The starting design is a 75-residue minibinder that rests two helices against its target, a probable chorismate pyruvate-lyase from Methylophaga. All structures and binding effects here are computed rather than measured, and they may be mistaken.

Target sequence: MKHWTNWLPARKPSLPYDLREWLTDSGSLTKRLQSVSEQAVNVELLHYDWHTALPEESLFLQQPLRRIQLEREVLLCDGDRPEIYARTIIPQSTYQVLPSRFDNLGTKPLGQMLFDEPTLSRSDIQVACLTSQHWLYQLATEWLDIRPDILWARRSCFYLKGNPVLVCEIFLPSEKWSHV

Starting binder sequence: MILSTLDVREGRASLEASLTDDGYLEVRLRDEEGEVREYRIPSDESIVEAEGEIARKRLPRELRRKFLRFLIRIQ

Modelled complex:
Amino acid sequence: MKHWTNWLPARKPSLPYDLREWLTDSGSLTKRLQSVSEQAVNVELLHYDWHTALPEESLFLQQPLRRIQLEREVLLCDGDRPEIYARTIIPQSTYQVLPSRFDNLGTKPLGQMLFDEPTLSRSDIQVACLTSQHWLYQLATEWLDIRPDILWARRSCFYLKGNPVLVCEIFLPSEKWSHV
Amino acid sequence: MILSTLDVREGRASLEASLTDDGYLEVRLRDEEGEVREYRIPSDESIVEAEGEIARKRLPRELRRKFLRFLIRIQ
């Protein structure tokens, strides 16, 4: 499909050396980012509202293409330097599990809310190389002054009491890693 | 016939976009300086042209975000 991301199991593509551990980390990316950051890592909230997700996201979540879902977009920043663009898609059924918690999430780390749930489970991590032809590239680079040739991304689905949440992280240009 | 529309404003800037039934995206924008520009592009090429040429260079971020979301919705 035109503009759809080619998601692959993380073991399939040759991953950039500097990004391999980031793309495959099953733990908190916020904590890993903090461990290599000069300043406190903060979360900048870009968008938090109901909207139709990308067709590829709705398909992954097994949701109807026209269904509005709660979308969260944030930048994980080292001080004022954006490092990771994160996009979360929350189906209506998942929102209904903890509506007050989602309503009050703001800039709090989503991982903290998810990892506090004792029944949390997670799908395998998928990865992709993004170019300007991809929707996710355009969403991520909206916040940049430059347009890099490629970006690497990962996604996985968390299950909150059996209800899915799609989390996608896109690694922005940084001295902490190289995309080649 | 017009299948879907977007009409948004931020300060002096504005954006009107329409998806036509013959597969075109028609865009009329006013930038912060009041300059008006009009475009008619094939809707299947819209993401690259709209982001690069139309929106990123000319509109404030909030309008650019609304435009990108409109483009996603009409897919």

On the binder's first helix, I47 lies against target H3, W135 and Q138, and E51 against Q138. On the second, L68, L71 and I72 gather around target W135, while R61 and R65 lean on target W143 and R69 forms a salt bridge with target E73. Each candidate is made from the reference, meaning the best design so far, and its replacements are kept only if it improves on that reference.

Problem. Binder E51 rests on target Q138, and binder R73 grazes target H51 and T52. After E51R and R73H, is the binder predicted to attach better than before?

Solution. Yes, it is predicted to attach better, and this candidate becomes the reference. Binder R51 hydrogen-bonds to target Q138 and forms a salt bridge with E142. Binder H73 hydrogen-bonds to target T52 and, through its backbone, to R66. A positive charge near E142 and a compact polar ring near T52 are both plausible gains, but their shares cannot be separated.

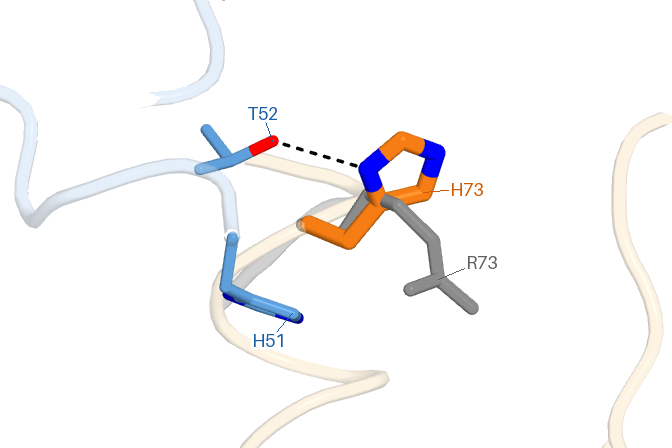
R73H beside target H51 and T52, with the old side chain in gray, the new one in orange and target residues in blue. Each close-up shows one of several predicted models, with close polar atoms joined by dashes; the discussion ignores those that don't recur across predictions.

Problem. Q75, the binder's terminal residue, lies on target W135 and makes a backbone hydrogen bond to target R66. Is the Q75K version expected to be a better binder than the reference?

Solution. No, it is expected to be a poorer binder, so Q75 stays. K75 still touches target W135, but both it and binder H73 lose their backbone bonds to R66. Lysine may suit this spot less well than a neutral amide, shifting the binder's tail.

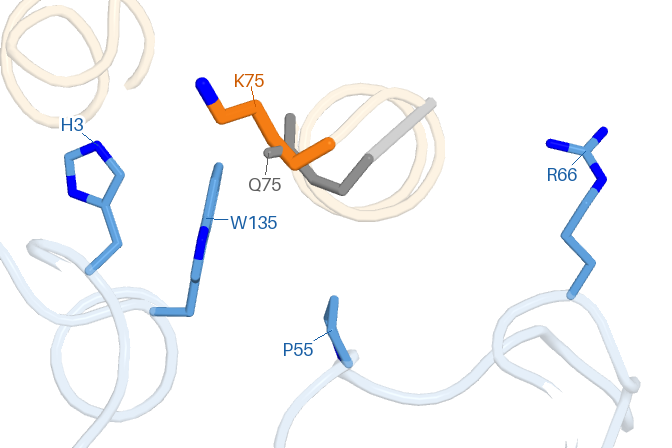
Q75K with target H3, P55, R66 and W135.

Problem. Binder S43 sits in a loop and has no lasting contact with the target. State whether S43A is favourable or unfavourable for predicted binding.

Solution. Strongly favourable in the prediction, and A43 joins R51 and H73 in the reference. The alanine makes no lasting contact either, yet binder E45 now meets target H3, binder E49 meets target S132, and binder R64 meets target E142. The effect is presumably indirect, perhaps through the way the loop positions the first helix.

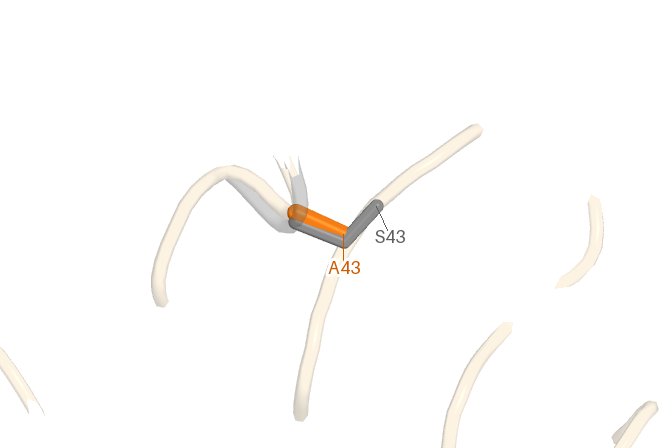
S43A, with no target residue near enough to be drawn.

Problem. Binder L68, on the second helix, nestles against target W135, Q138 and L139. Does L68V make the modelled attachment stronger?

Solution. No, the modelled attachment is much weaker. V68 only brushes target L139. Binder R51 gains packing against target Q138, but E45 and E49 lose their hold on target H3 and S132. Valine is hydrophobic too, but probably too short to fill this site.

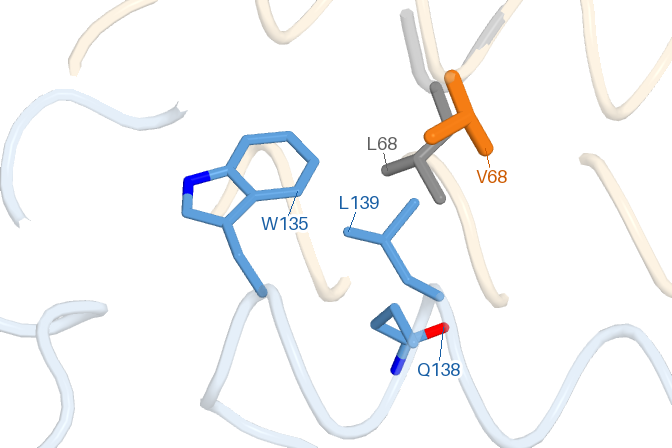
L68V with target W135, Q138 and L139.

Problem. On the binder's second helix, L71 lies against target W135 and I74 skims target R66. Is the version with L71Y and I74Q predicted to bind better than the reference?

Solution. No, it is predicted to be a far poorer binder. Its position on the target is uncertain, so new contacts cannot be described. Tyrosine may crowd W135, though the glutamine could also contribute.

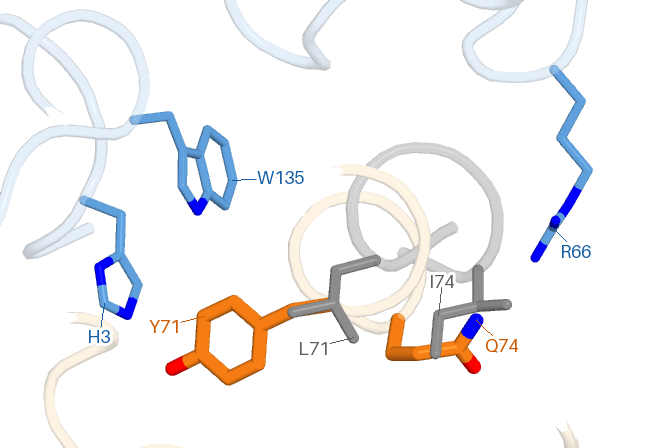
L71Y and I74Q with target H3, R66 and W135.

Problem. On the binder's first helix, E49 hydrogen-bonds to target S132 and lies against S132 and Q133, while G52 lightly touches target Q138 and R147. State whether E49F with G52L is favourable or unfavourable for computed binding.

Solution. Strongly unfavourable, as computed. Neither new residue keeps a stable contact. Binder V48 also leaves target W135 and Q138, and binder R51 loses its hydrogen bond to Q138. Losing a polar partner for S132, adding bulk in place of glycine, or both may displace the helix.

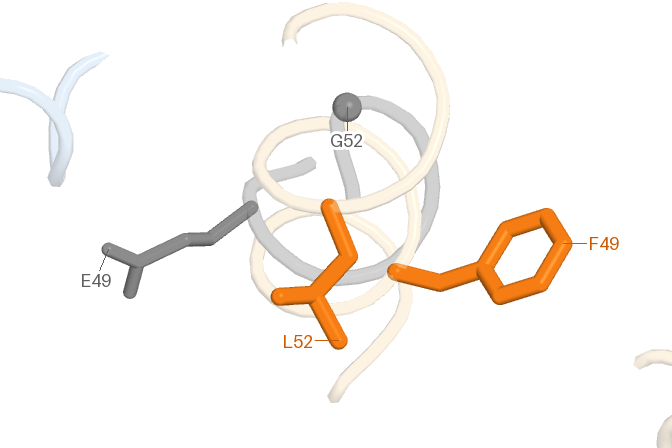
E49F and G52L, with the old binder overlaid on the new pose and no target residue near enough to be drawn.

Problem. Binder I72 sits against target H51, L54 and W135. In the current reference, Q75 touches target P55 and W135, hydrogen-bonds to W135 and makes its backbone bond to R66. After I72E and Q75M, is the binder expected to attach better?

Solution. No, it is expected to attach far less well, and no reliable binding arrangement emerges. A carboxylate is probably costly in this largely nonpolar patch, and methionine lacks glutamine's hydrogen-bonding amide. Either could be responsible.

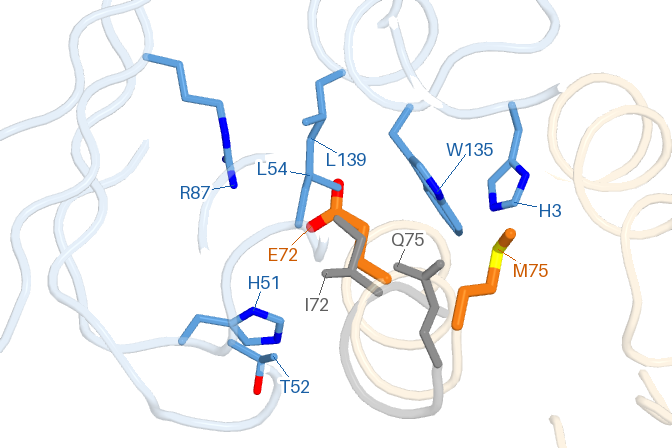
I72E and Q75M overlaid on the earlier design's pose, with target H3, H51, T52, L54, R87, W135 and L139.

Problem. Binder L68 contacts target W135, Q138 and L139, and binder Q75 contacts target P55, R66 and W135. Does the version with L68F and Q75E make a better binder in the prediction?

Solution. No, the prediction is for a much poorer binder. F68 touches target L54, W135 and L139 but not Q138, while E75 hydrogen-bonds to target H3 and rests on H3 and W135. Binder I72 gains target P55, but binder E45 leaves H3, and binder R51 and R61 lose their hydrogen bonds to target Q138 and E142. The pair seems to reseat the binder at the expense of its existing contacts.

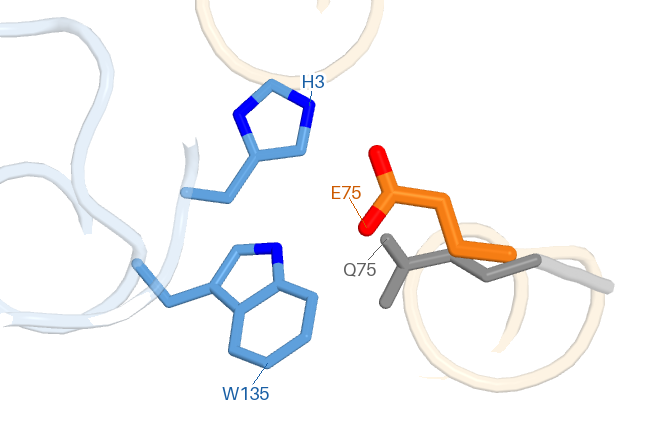
Q75E with target H3 and W135, the old binder overlaid on the new pose.

Problem. Binder L68 fills the space beside target W135, Q138 and L139. State whether L68N is favourable or unfavourable for modelled binding.

Solution. Strongly unfavourable in the model, which cannot place the binder with confidence. Asparagine has roughly leucine's branching but is polar, suggesting that this site needs hydrophobic character as well as reach.

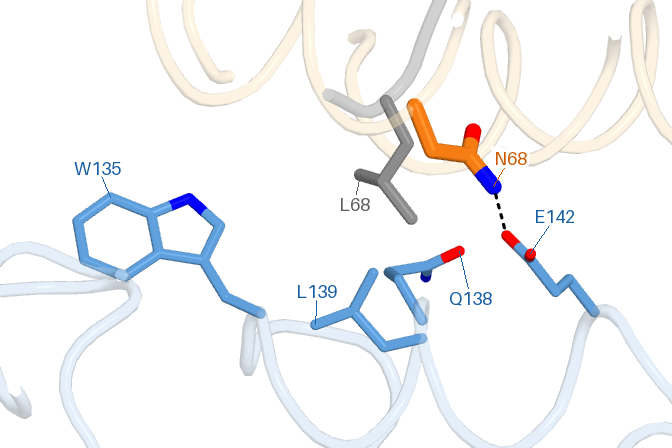
L68N with target W135, Q138, L139 and E142.

Problem. Binder E49 engages target S132 and Q133, and binder I72 lies on target H51, L54 and W135. After E49Q and I72V, is attachment predicted to improve?

Solution. No, it is predicted to be far weaker. Q49 has no persistent contact, and V72 keeps target L54 and W135 but misses H51. Binder R61 loses its bond to target E142, binder R65 its packing on E142, and binder L68 its contact with target Q138. The missing charge, the missing carbon or both may loosen the fit.

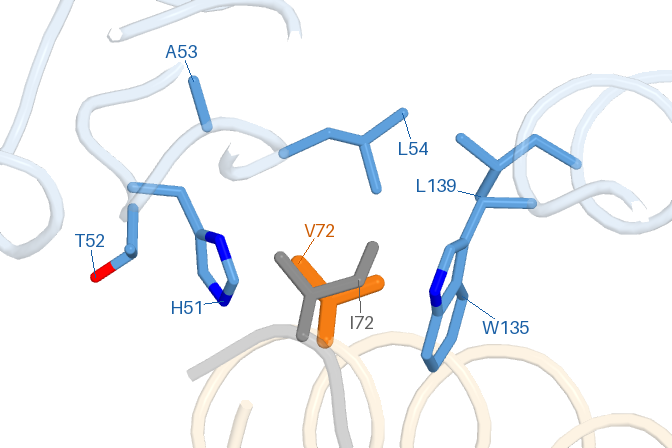
I72V with target H51, T52, A53, L54, W135 and L139.

Problem. Binder R56, in the loop between the helices, lies against the similarly charged target R147. Binder R69 rests on target H47 and H51. Is the version with R56Q and R69Q expected to be the better binder?

Solution. No, it is expected to be far poorer, and how it would sit is unclear. Any relief of repulsion near R147 is apparently outweighed, perhaps by the loss of arginine's broad packing surface at either position.

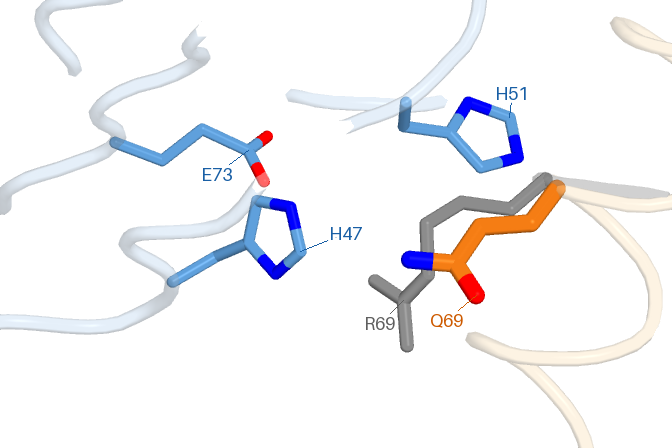
R69Q overlaid on the earlier design's pose, with target H47, H51 and E73.

Problem. Binder R61, on the second helix, hydrogen-bonds to the backbone of target E142 and leans on W143. State whether R61E is favourable or unfavourable for predicted binding.

Solution. Strongly unfavourable, by prediction. E61 still touches target W143, but the hydrogen bond is gone, and binder E45 and Q75 slip off target H3 and P55. Glutamate cannot donate a hydrogen bond to a backbone carbonyl, and its charge probably sits poorly near E142.

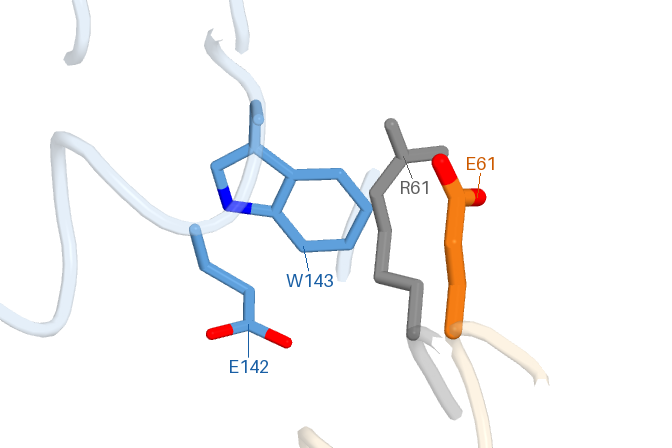
R61E with target E142 and W143.

Problem. Binder R56 adjoins target R147, while binder R65 forms a salt bridge with target E73 and lies across E142 and W143. After R56K and R65H, does the computed attachment improve?

Solution. No, the computed attachment is much weaker. K56 sits much as the arginine does, but H65 keeps only target W143, and binder R64 loses packing on target E142. The shorter, mostly neutral histidine is the likelier cause, although this pair cannot establish that.

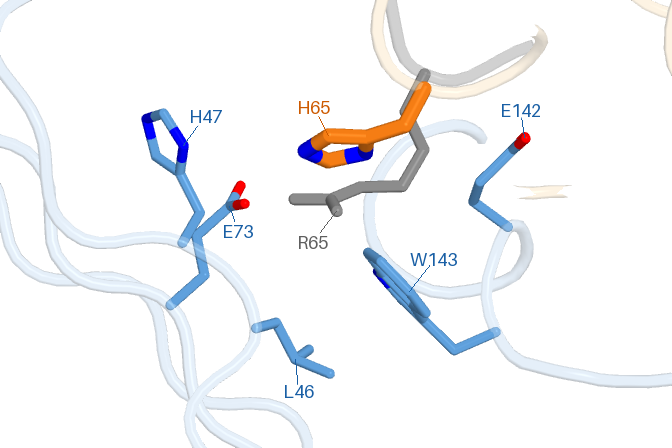
R65H with target L46, H47, E73, E142 and W143.

Problem. Binder V48, on the first helix, is tucked against target W135 and Q138. Is the V48F version predicted to be a better binder than the reference?

Solution. No, it is predicted to be a far poorer one. F48 touches the same target residues, so the contacts do not explain the drop. The ring may simply be too bulky.

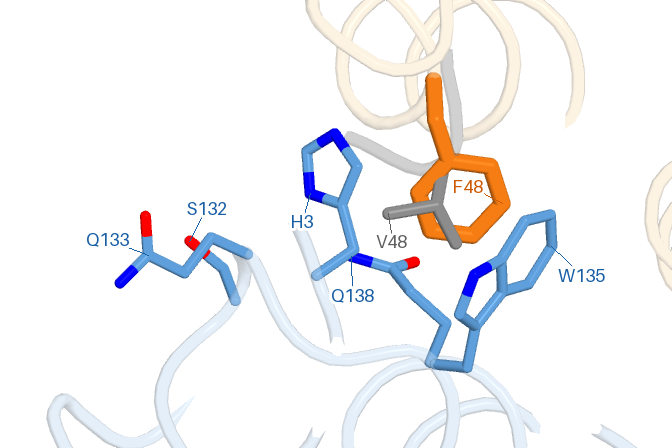
V48F with target H3, S132, Q133, W135 and Q138.

Problem. Binder H73 hydrogen-bonds to target T52 and, by its backbone, to R66, which binder I74 just reaches. State whether H73Y with I74H is favourable or unfavourable for expected binding.

Solution. It is expected to be strongly unfavourable. Y73 spreads over target H51, T52, A53 and L54 and bonds to the T52 backbone, but loses R66, and H74 finds no regular partner. Binder E45, V48 and E49 lose packing on target H3, W135 and S132, respectively. The local gain may come at the price of tilting the first helix away.

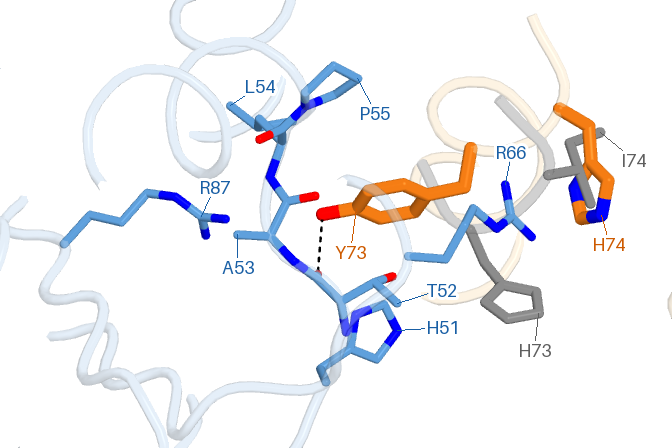
H73Y and I74H with target H51, T52, A53, L54, P55, R66 and R87.

Problem. Binder R65 pairs with target E73 and covers E142 and W143. After R65K, is the binder modelled to attach better?

Solution. No, it is modelled to attach far less well. K65 retains only target W143, and binder R64 loses packing on target E142, although binder R56 gains hydrogen bonds to the backbone of target T141 and L144. Lysine loses the same contacts as histidine, suggesting that arginine's reach and flat guanidinium group matter beyond charge alone.

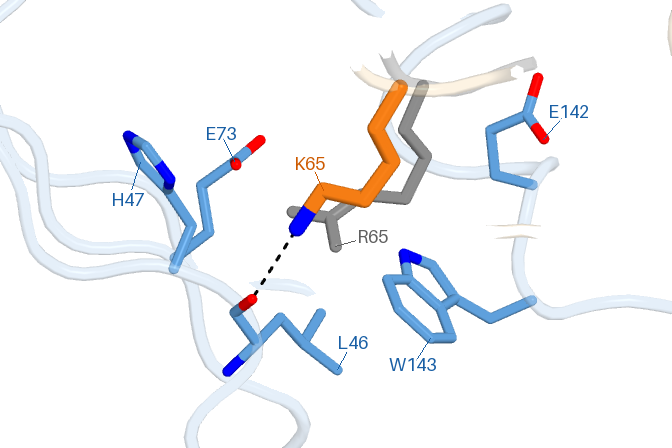
R65K with target L46, H47, E73, E142 and W143.

Problem. Binder L68 is set against target W135, Q138 and L139. Is the L68E version computed to be a better binder than the reference?

Solution. No, it is computed to be far poorer, with no dependable placement on the target. Burying a charge against tryptophan and leucine, near acidic target E142, is probably costly. This fits the preference for a leucine-sized hydrophobic group suggested by the other replacements here.

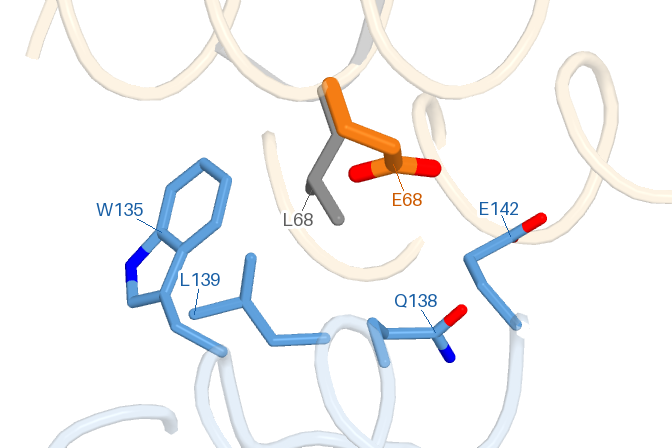
L68E overlaid on the earlier design's pose, with target W135, Q138, L139 and E142.

Problem. Binder R61 bonds to the backbone of target E142 and touches W143, while binder R64 lies against E142 and forms a salt bridge with it. State whether R61F with R64I is favourable or unfavourable for predicted binding.

Solution. Strongly unfavourable in the prediction, and the binder's placement becomes uncertain. Hydrophobic side chains can supply neither the hydrogen bond nor the salt bridge, which probably explains the result, though the two effects are not separated.

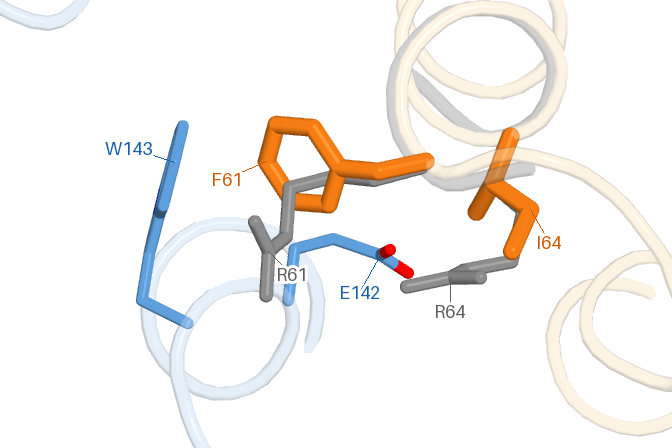
R61F and R64I overlaid on the earlier design's pose, with target E142 and W143.

The best design overall carries E51R, R73H and S43A. It is predicted to bind far better than the start, with a confidently modelled interface.

Final binder sequence: MILSTLDVREGRASLEASLTDDGYLEVRLRDEEGEVREYRIPADESIVEARGEIARKRLPRELRRKFLRFLIHIQ

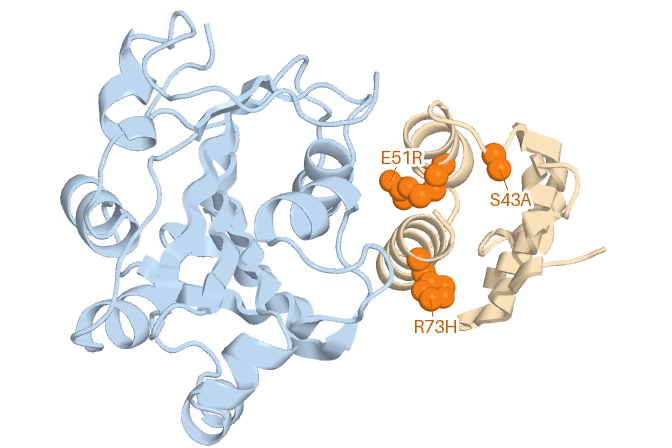
The final complex, with the target in pale blue, the binder in pale orange and side chains that differ from the start as orange spheres.

The predictions favor a snug aliphatic cluster around target W135, formed by binder V48, L68, L71 and I72. The clearest evidence is for leucine at 68, where shorter, polar and charged replacements each fare much worse, and for valine over phenylalanine at 48. Beside this cluster, they favor arginines facing target E142, W143 and E73. Binder R61 and R65 are supported by single replacements, and R51 and R64 by their salt bridges and by paired changes.

At the rim, the favored design has polar partners: binder E49 for target S132, H73 for target T52, and Q75 for target W135 and R66. Alanine is preferred to serine at binder position 43, despite making no lasting contact itself. The predictions argue against polarity or extra bulk in the hydrophobic cluster, an acidic residue at binder position 61, lysine at 65 or 75, and new local contacts that cost the first helix its grip on the target.